# Fitting a nanobody to a DUF1722 protein

A helical surface that mixes lysines and arginines with exposed hydrophobic side chains poses a chemical problem: a binder must cover the greasy patches without stranding charges away from water. This site on a DUF1722 domain-containing protein from Lactobacillales is such a surface. All structures and binding effects described here come from computation rather than measurement.

Target sequence: MNQREAQQEWARWKYYVMARSQAEYLSLRQLFSGNQWDEEKEKSFVASLQRIQKLPANPKAMRNAYEHVWGYYKKQATSDERATFYQKLTAISETKDEALAYLRYLNEKYPNQYLTDSKLFT

Starting nanobody: ELQLVESGGGLVQAGGSLTVSCAASGRLDSISEIGWSRQAPGKERELVAVIFGGGGALYADTVKGRFTISRDNAKNTLYLQMNSLKPEDTAMYYCAAELYSNPGSQYWGQGTQVTVSG

This is the structural model for those sequences.
Amino acid sequence: MNQREAQQEWARWKYYVMARSQAEYLSLRQLFSGNQWDEEKEKSFVASLQRIQKLPANPKAMRNAYEHVWGYYKKQATSDERATFYQKLTAISETKDEALAYLRYLNEKYPNQYLTDSKLFT
Amino acid sequence: ELQLVESGGGLVQAGGSLTVSCAASGRLDSISEIGWSRQAPGKERELVAVIFGGGGALYADTVKGRFTISRDNAKNTLYLQMNSLKPEDTAMYYCAAELYSNPGSQYWGQGTQVTVSG
Repeated sequence: MNQREAQQEWARWKYYVMARSQAEYLSLRQLFSGNQWDEEKEKSFVASLQRIQKLPANPKAMRNAYEHVWGYYKKQATSDERATFYQKLTAISETKDEALAYLRYLNEKYPNQYLTDSKLFT
Repeated sequence: ELQLVESGGGLVQAGGSLTVSCAASGRLDSISEIGWSRQAPGKERELVAVIFGGGGALYADTVKGRFTISRDNAKNTLYLQMNSLKPEDTAMYYCAAELYSNPGSQYWGQGTQVTVSG
């Protein structure tokens, strides 16, 4: 995987990772902040994605990531949609998440192909 | 194309404070994330702080509690307030942004030098 391919893959995963762990998001973000890409960074990237997929639900990280994804819709969304999103965002717990489904609904109404193909939504 | 221009760098004594700025040529509300990275001599560039279009900010552990990132949408300007500066904060500071329209691709400024003596 060359640097361009890795950056495209990171773009697909970034909000999934953010929803699992802010610390893991920062670590992976750091891999792509440098000017160099090598085999060790590729191995670290792949291994981190495998580990992150096994992390348990983290309501704080979920709320943070979903609010950042909300940024894609906030200019187009109505005031009622904003209120509904924030109500669902606040209600997230280890056993309850209606906010992700609401973001998917917003994406159907205000299509964004990047988010459609993102690991957070798929 | 988005253009980013950093300013405000300079020489500061250890324990001092400095604010660096990043002027964006496009509207900040088209930016999905924008932040600061730094590169010290002989080191790889490292992430310092990032602020997201939806709100919220994240900081590297090395600067947490000392640095504050903020944005002024009316002026299309990103700020990094740096307090309690240490010699190891000496670096070229770069502004970098990602657009909602081009996810995964970053636009970089030319950088502004911050030198902490003492």

Numbering is sequential along each chain, with no antibody scheme. Target residues are labelled as such; all others belong to the nanobody.

Initially, Glu33 in CDR1 forms salt bridges with target Lys14 and Arg29. In CDR2, Phe52 and Leu58 cover the patch around target Tyr25, while Tyr100 in CDR3 rests on target Gly71 and Tyr72. Each variant is built from and compared with the current lead, beginning with this design.

1. E33R with E98M is predicted to be severely damaging. Glu33 and CDR3's Glu98 both pair with target Lys14 in the starting design, whereas the variant has no reliable pose. Removing these acids and adding a positive charge probably makes this basic patch repulsive.

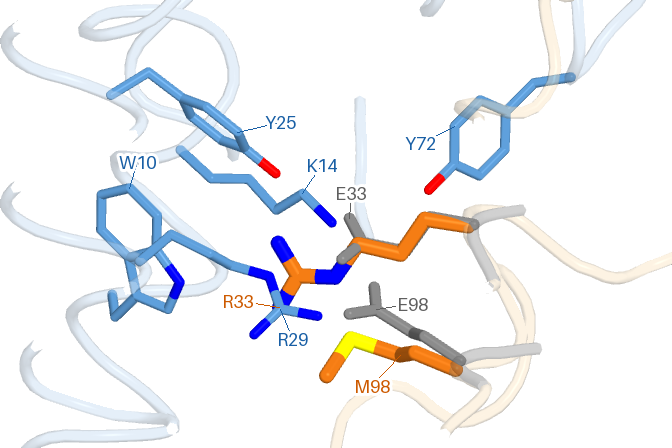
E33R and E98M overlaid on the earlier pose near target Lys14, Tyr25 and Arg29, with old side chains gray, new ones orange and target residues blue. Throughout, dashed lines are the polar contacts of just the one model drawn; a bond that most other predictions lack is treated as absent in the text.

2. G55H, L58V, E98Q and Q106W are predicted to be tolerated, leaving the current lead in place. Val58 keeps target Gln22 and Leu26 but loses target Tyr25. Gln98 hydrogen-bonds to target Lys14 in place of the salt bridge, His55 loses a backbone bond to target His68, and Trp106 lies against target Arg29. Gains and losses may cancel.

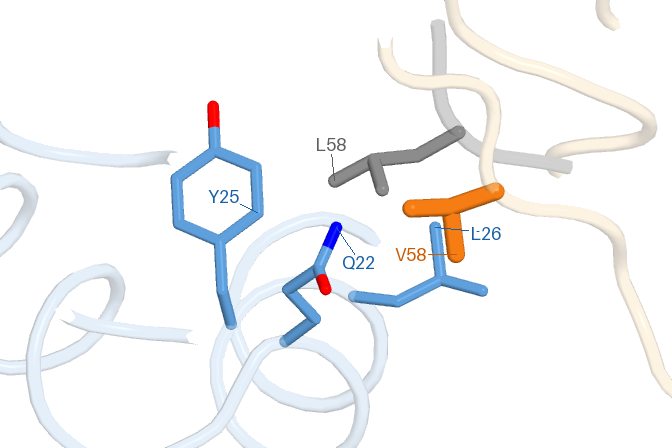
L58V beside target Gln22, Tyr25 and Leu26.

3. G54T with Q106L is expected to enhance affinity greatly, and becomes the current lead. Where CDR2's Gly54 only grazes the surface, Thr54 rests against target Glu67 and hydrogen-bonds to target His68. Position 106 still just brushes target Arg29, while framework Gln39 and Glu44 gain hydrogen bonds to a target loop. Threonine seems the likelier contributor, though neither mutation is tested alone.

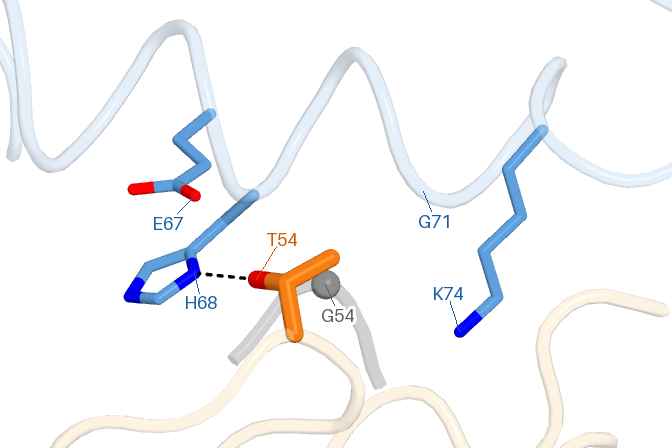
G54T among target Glu67, His68, Gly71 and Lys74.

4. Together, L28T, G53D, G56L and G104D are predicted to be advantageous, and all carry forward into the current lead. Glycines with little or no contact give way to working side chains: Asp53 hydrogen-bonds to target His68, Leu56 covers target Gln22 and Asn64, and CDR3's Asp104 forms a salt bridge with target Arg4. These plausibly outweigh Glu33's lost bridge to target Lys14. Thr28 makes no lasting contact.

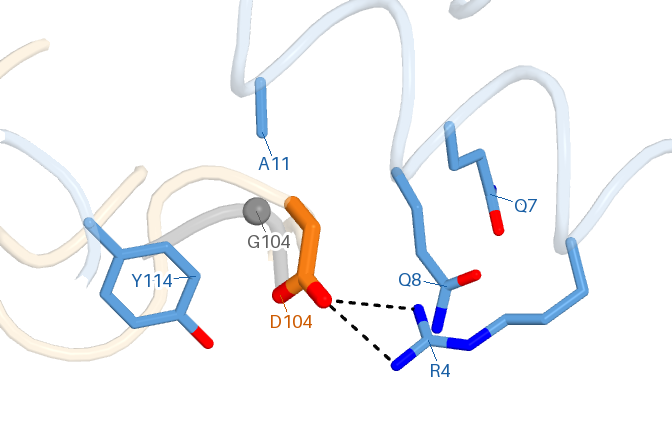
G104D near target Arg4, Gln8 and Ala11.

5. The variant carrying F52V, L56G, L58S and P103D underperforms badly in silico. Val52 meets target His68 instead of target Met18 and Tyr25, Gly56 loses contact, and Ser58 trades packing against target Gln22 for a hydrogen bond. Asp103 gives up proline's fit against target Ala11 and Tyr114. Lost hydrophobic coverage is a likely cause.

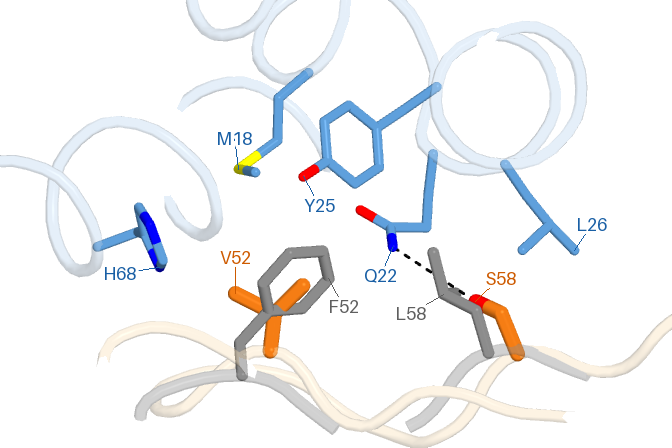
F52V and L58S facing target Met18, Gln22, Tyr25 and Leu26.

6. E33R plus T54R is expected to reduce affinity sharply. In the current lead, Glu33 engages target Tyr25 and Arg29, and Thr54 sits against target Glu67 and His68. With arginines there, no dependable pose emerges, perhaps because Arg33 would face target Arg29.

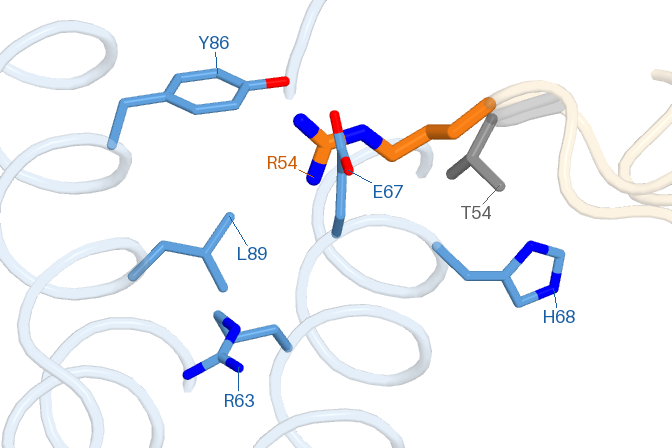
T54R superimposed on the earlier pose near target Arg63, Glu67 and His68.

7. S30D, T54S, N102R and S105V are predicted to be neutral overall and are not kept. Ser54 preserves contact with target Glu67, suggesting that a smaller hydroxyl side chain can serve. Arg102 approaches the like-charged target Arg4, possibly offset by a new salt bridge between Asp53 and target Lys74. Positions 30 and 105 remain peripheral.

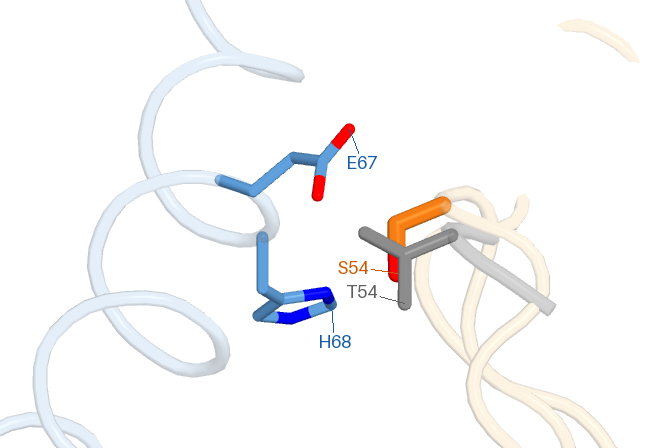
T54S next to target Glu67 and His68.

8. Combining V50D, L58N, Y59M and Y100L is predicted to be highly damaging. Leu100 lacks tyrosine's packing and hydrogen bond with target His68, and Asn58 swaps packing for a hydrogen bond at target Gln22. Met59 stays marginal. Asp50 gains a salt bridge to target Arg29, which may not repay the cost of stripping water from an acid.

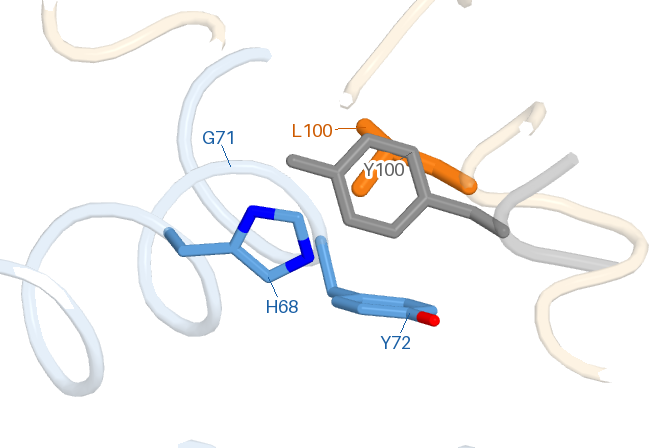
Y100L against target His68, Gly71 and Tyr72.

9. With E33D, F52S, L56N and D104T, the nanobody strongly underperforms in silico. Asp33 still pairs with target Arg29, and Asn56 finds hydrogen bonds to target Asn64 and Glu67. However, Ser52 leaves target Met18 and Tyr25, and Thr104 loses the bridge to target Arg4. The new polar contacts apparently cannot compensate.

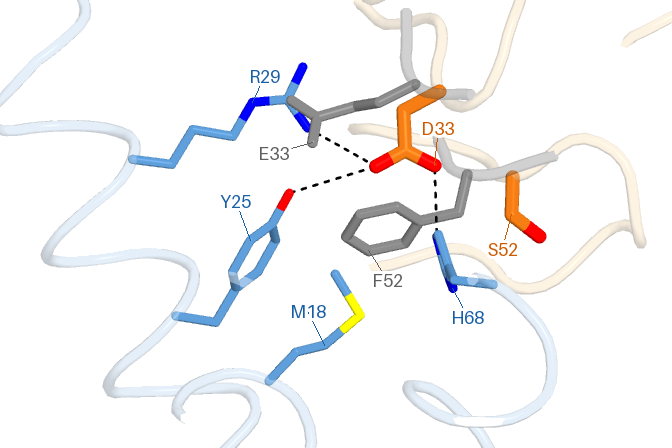
E33D and F52S with target Met18, Tyr25, Arg29 and His68.

10. S32Y with F52L is expected to reduce affinity. Unlike serine, Tyr32 in CDR1 reaches target Lys14 and Tyr15 with hydrogen bonds. Yet Leu52 loses target Tyr25, and Tyr100 loses packing against target His68, where the new ring may compete for room.

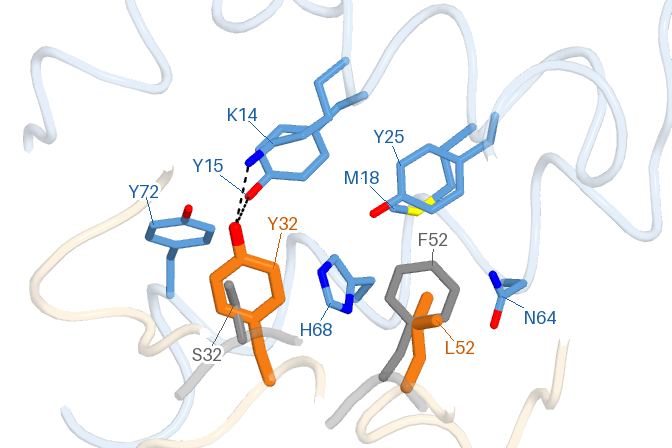
F52L and S32Y near target Lys14, Tyr15, Met18, Tyr25 and His68.

11. S32A, L58P, N102T and D104G are predicted to be very damaging. Positions 32 and 102 have little contact to lose, so suspicion falls on the others. Pro58 drops target Gln22 and may distort the backbone, while Gly104 surrenders target Arg4 and Gln8.

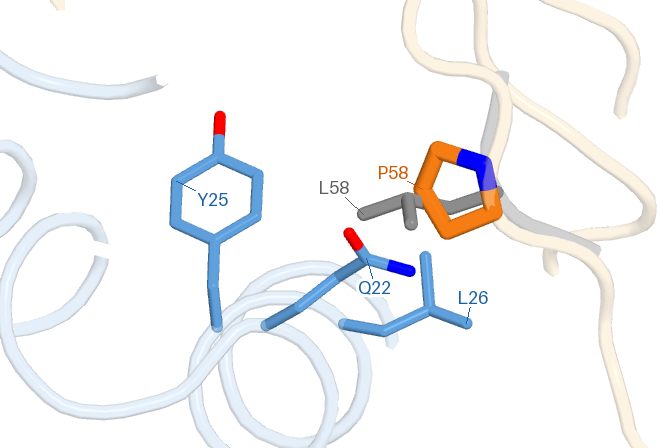
L58P alongside target Gln22, Tyr25 and Leu26.

12. The set D29E, S32T, E33R and S101T underperforms drastically in silico. The current lead pairs Asp29 with target Lys75 and Glu33 with target Arg29, but this variant cannot be placed with confidence. The other mutations are conservative, which again points to charge reversal at position 33.

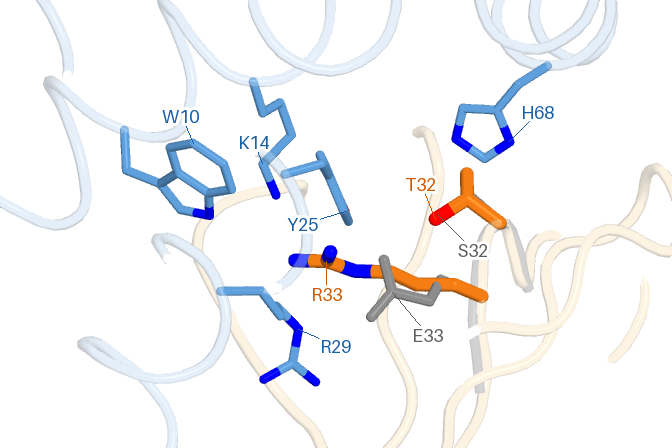
E33R and S32T mapped onto the earlier pose near target Lys14, Tyr25, Arg29 and His68.

13. Y100H with D104E is predicted to be damaging. His100 retains target Tyr72 but loses target His68 and Gly71. Glu104 keeps its charge, yet lies against target Gln8 and Ala11 without bridging to target Arg4. Side-chain length seems to matter alongside chemical class.

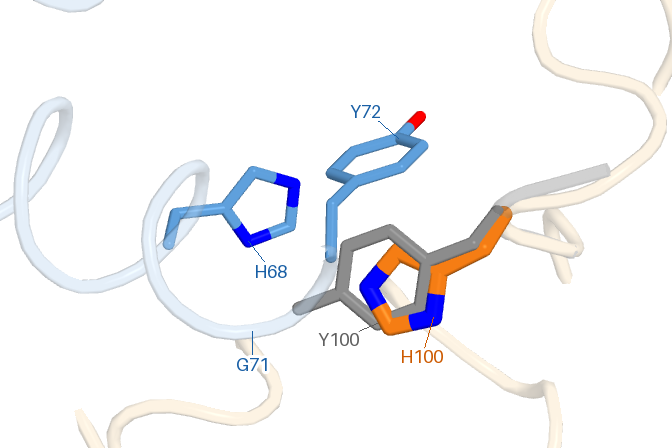
Y100H beside target His68, Gly71 and Tyr72.

14. S30D, S32G, A57I and S105L are expected to leave affinity about unchanged, so the current lead stands. These positions have little or no target contact before or after mutation, which probably explains their tolerance.

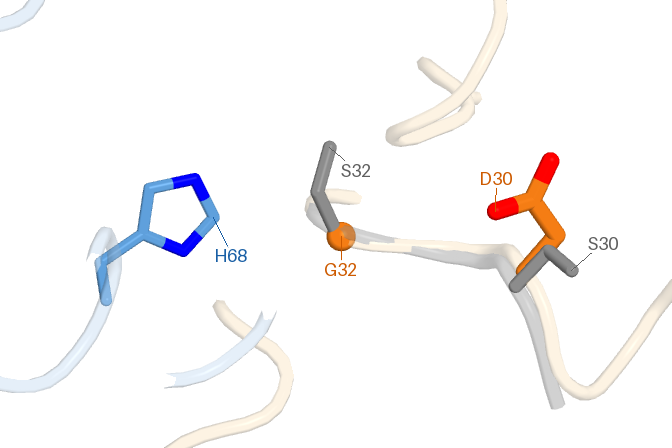
S32G and S30D shown with target His68.

15. The pair T54I and L56I underperforms in silico. Ile54 still lies against target Glu67 and His68 but has no hydroxyl, while Ile56 keeps target Asn64 and loses target Gln22. Other contacts appear elsewhere, so the contacts do not fully explain the decline.

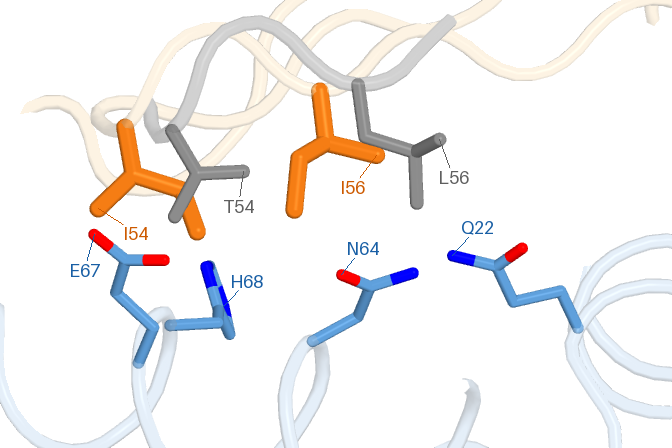
T54I and L56I near target Gln22, Asn64, Glu67 and His68.

16. D29N, L58W, E98Y and D104N are expected to reduce affinity steeply. Removing the acids erases their salt bridges to target Lys75, Lys14 and Arg4. Tyr98 adds a hydrogen bond to target Trp10 and some packing, apparently too little to compensate, and bulky Trp58 loses target Gln22.

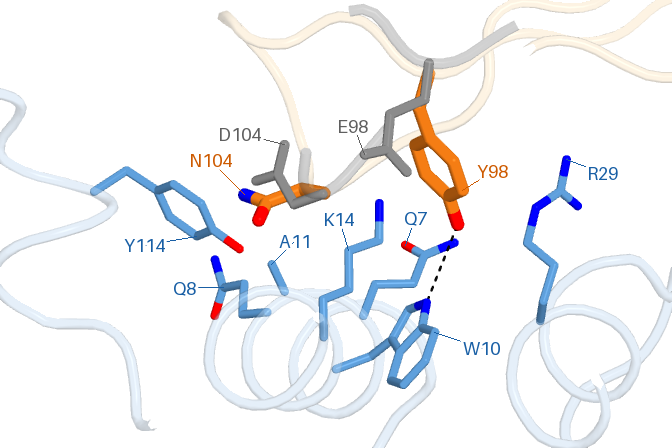
E98Y and D104N among target Gln8, Trp10, Lys14 and Arg29.

17. S32R with L106V is predicted to be strongly damaging. Replacing a barely engaged serine, Arg32 hydrogen-bonds to target Tyr15 and His68 but brings positive charge near target Lys14. Tyr100 loses part of its hold, and Val106 no longer reaches target Arg29. Repulsion and lost packing may both contribute.

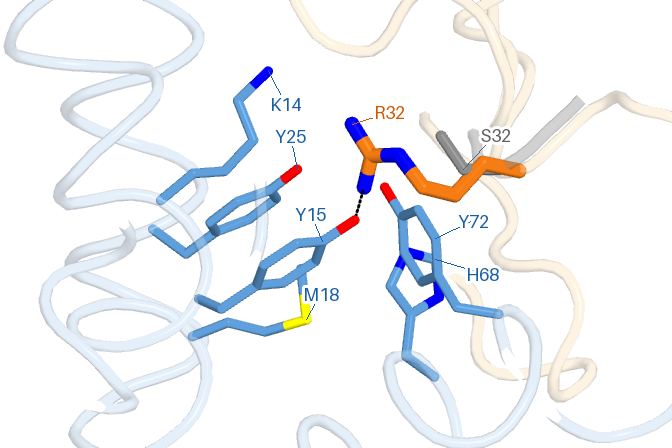
S32R near target Lys14, Tyr15 and His68.

18. F52S plus S101I underperforms in silico. Ser52 cannot cover target Met18 and Tyr25 as phenylalanine does, whereas Ile101 gives up only a faint touch on target Tyr114. The missing ring is the likelier cause, although Tyr100 and Pro103 also lose contacts.

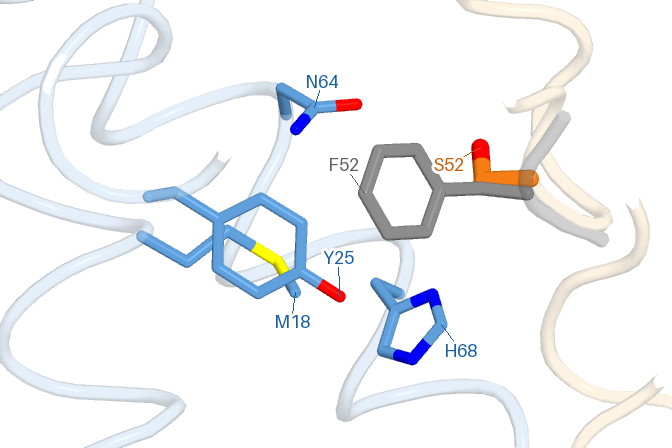
F52S facing target Met18, Tyr25, Asn64 and His68.

19. E33W with T54R is expected to reduce affinity. Trp33 keeps a hydrogen bond to target Tyr25 but replaces the salt bridge to target Arg29 with packing. Arg54 pairs with target Glu67 while approaching the positive target Lys74 and Arg82. Variant 6 differs only at position 33, so the model accepts tryptophan there more readily than arginine.

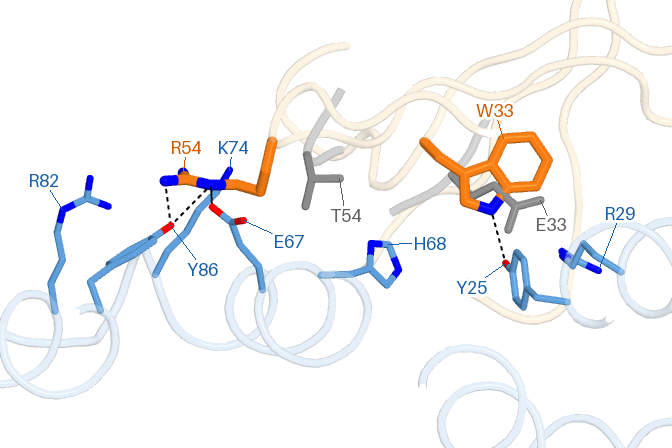
T54R and E33W with target Tyr25, Arg29, Glu67, Lys74 and Arg82.

The best design overall is variant 4, carrying L28T, G53D, G54T, G56L, G104D and Q106L. It far outperforms the starting nanobody in silico, and its interface is predicted with confidence.

Final sequence: ELQLVESGGGLVQAGGSLTVSCAASGRTDSISEIGWSRQAPGKERELVAVIFDTGLALYADTVKGRFTISRDNAKNTLYLQMNSLKPEDTAMYYCAAELYSNPDSLYWGQGTQVTVSG

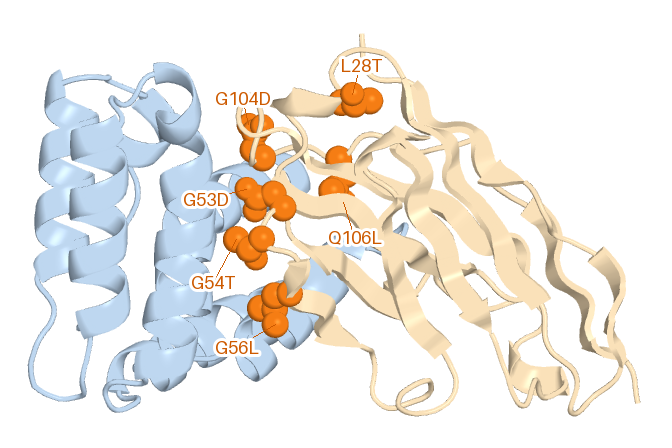
The final complex, with the target pale blue, the nanobody pale orange and side chains that differ from the start as orange spheres.

For this target, the predictions favor acids placed to meet its basic residues: Asp29 for target Lys75, Glu33 for target Arg29, Glu44 for target Lys41, Glu98 for target Lys14 and Asp104 for target Arg4. Glutamine at 98 is tolerated in one combination, whereas every variant replacing Asp104 falls behind.

They also favor aromatic and aliphatic coverage: Phe52 over target Met18 and Tyr25, Tyr100 across target His68, Gly71 and Tyr72, and Leu56 and Leu58 around target Gln22, with valine a possible substitute at 58. Near target Glu67 and His68, compact polar residues fit, namely Asp53 and threonine or serine at 54.

Because mutations always come in groups, these individual preferences are inferences. The clearest things to avoid are arginine at 33, bulky residues at 32, loss of the large rings at 52 and 100, and new hydrogen bonds bought at the expense of existing packing.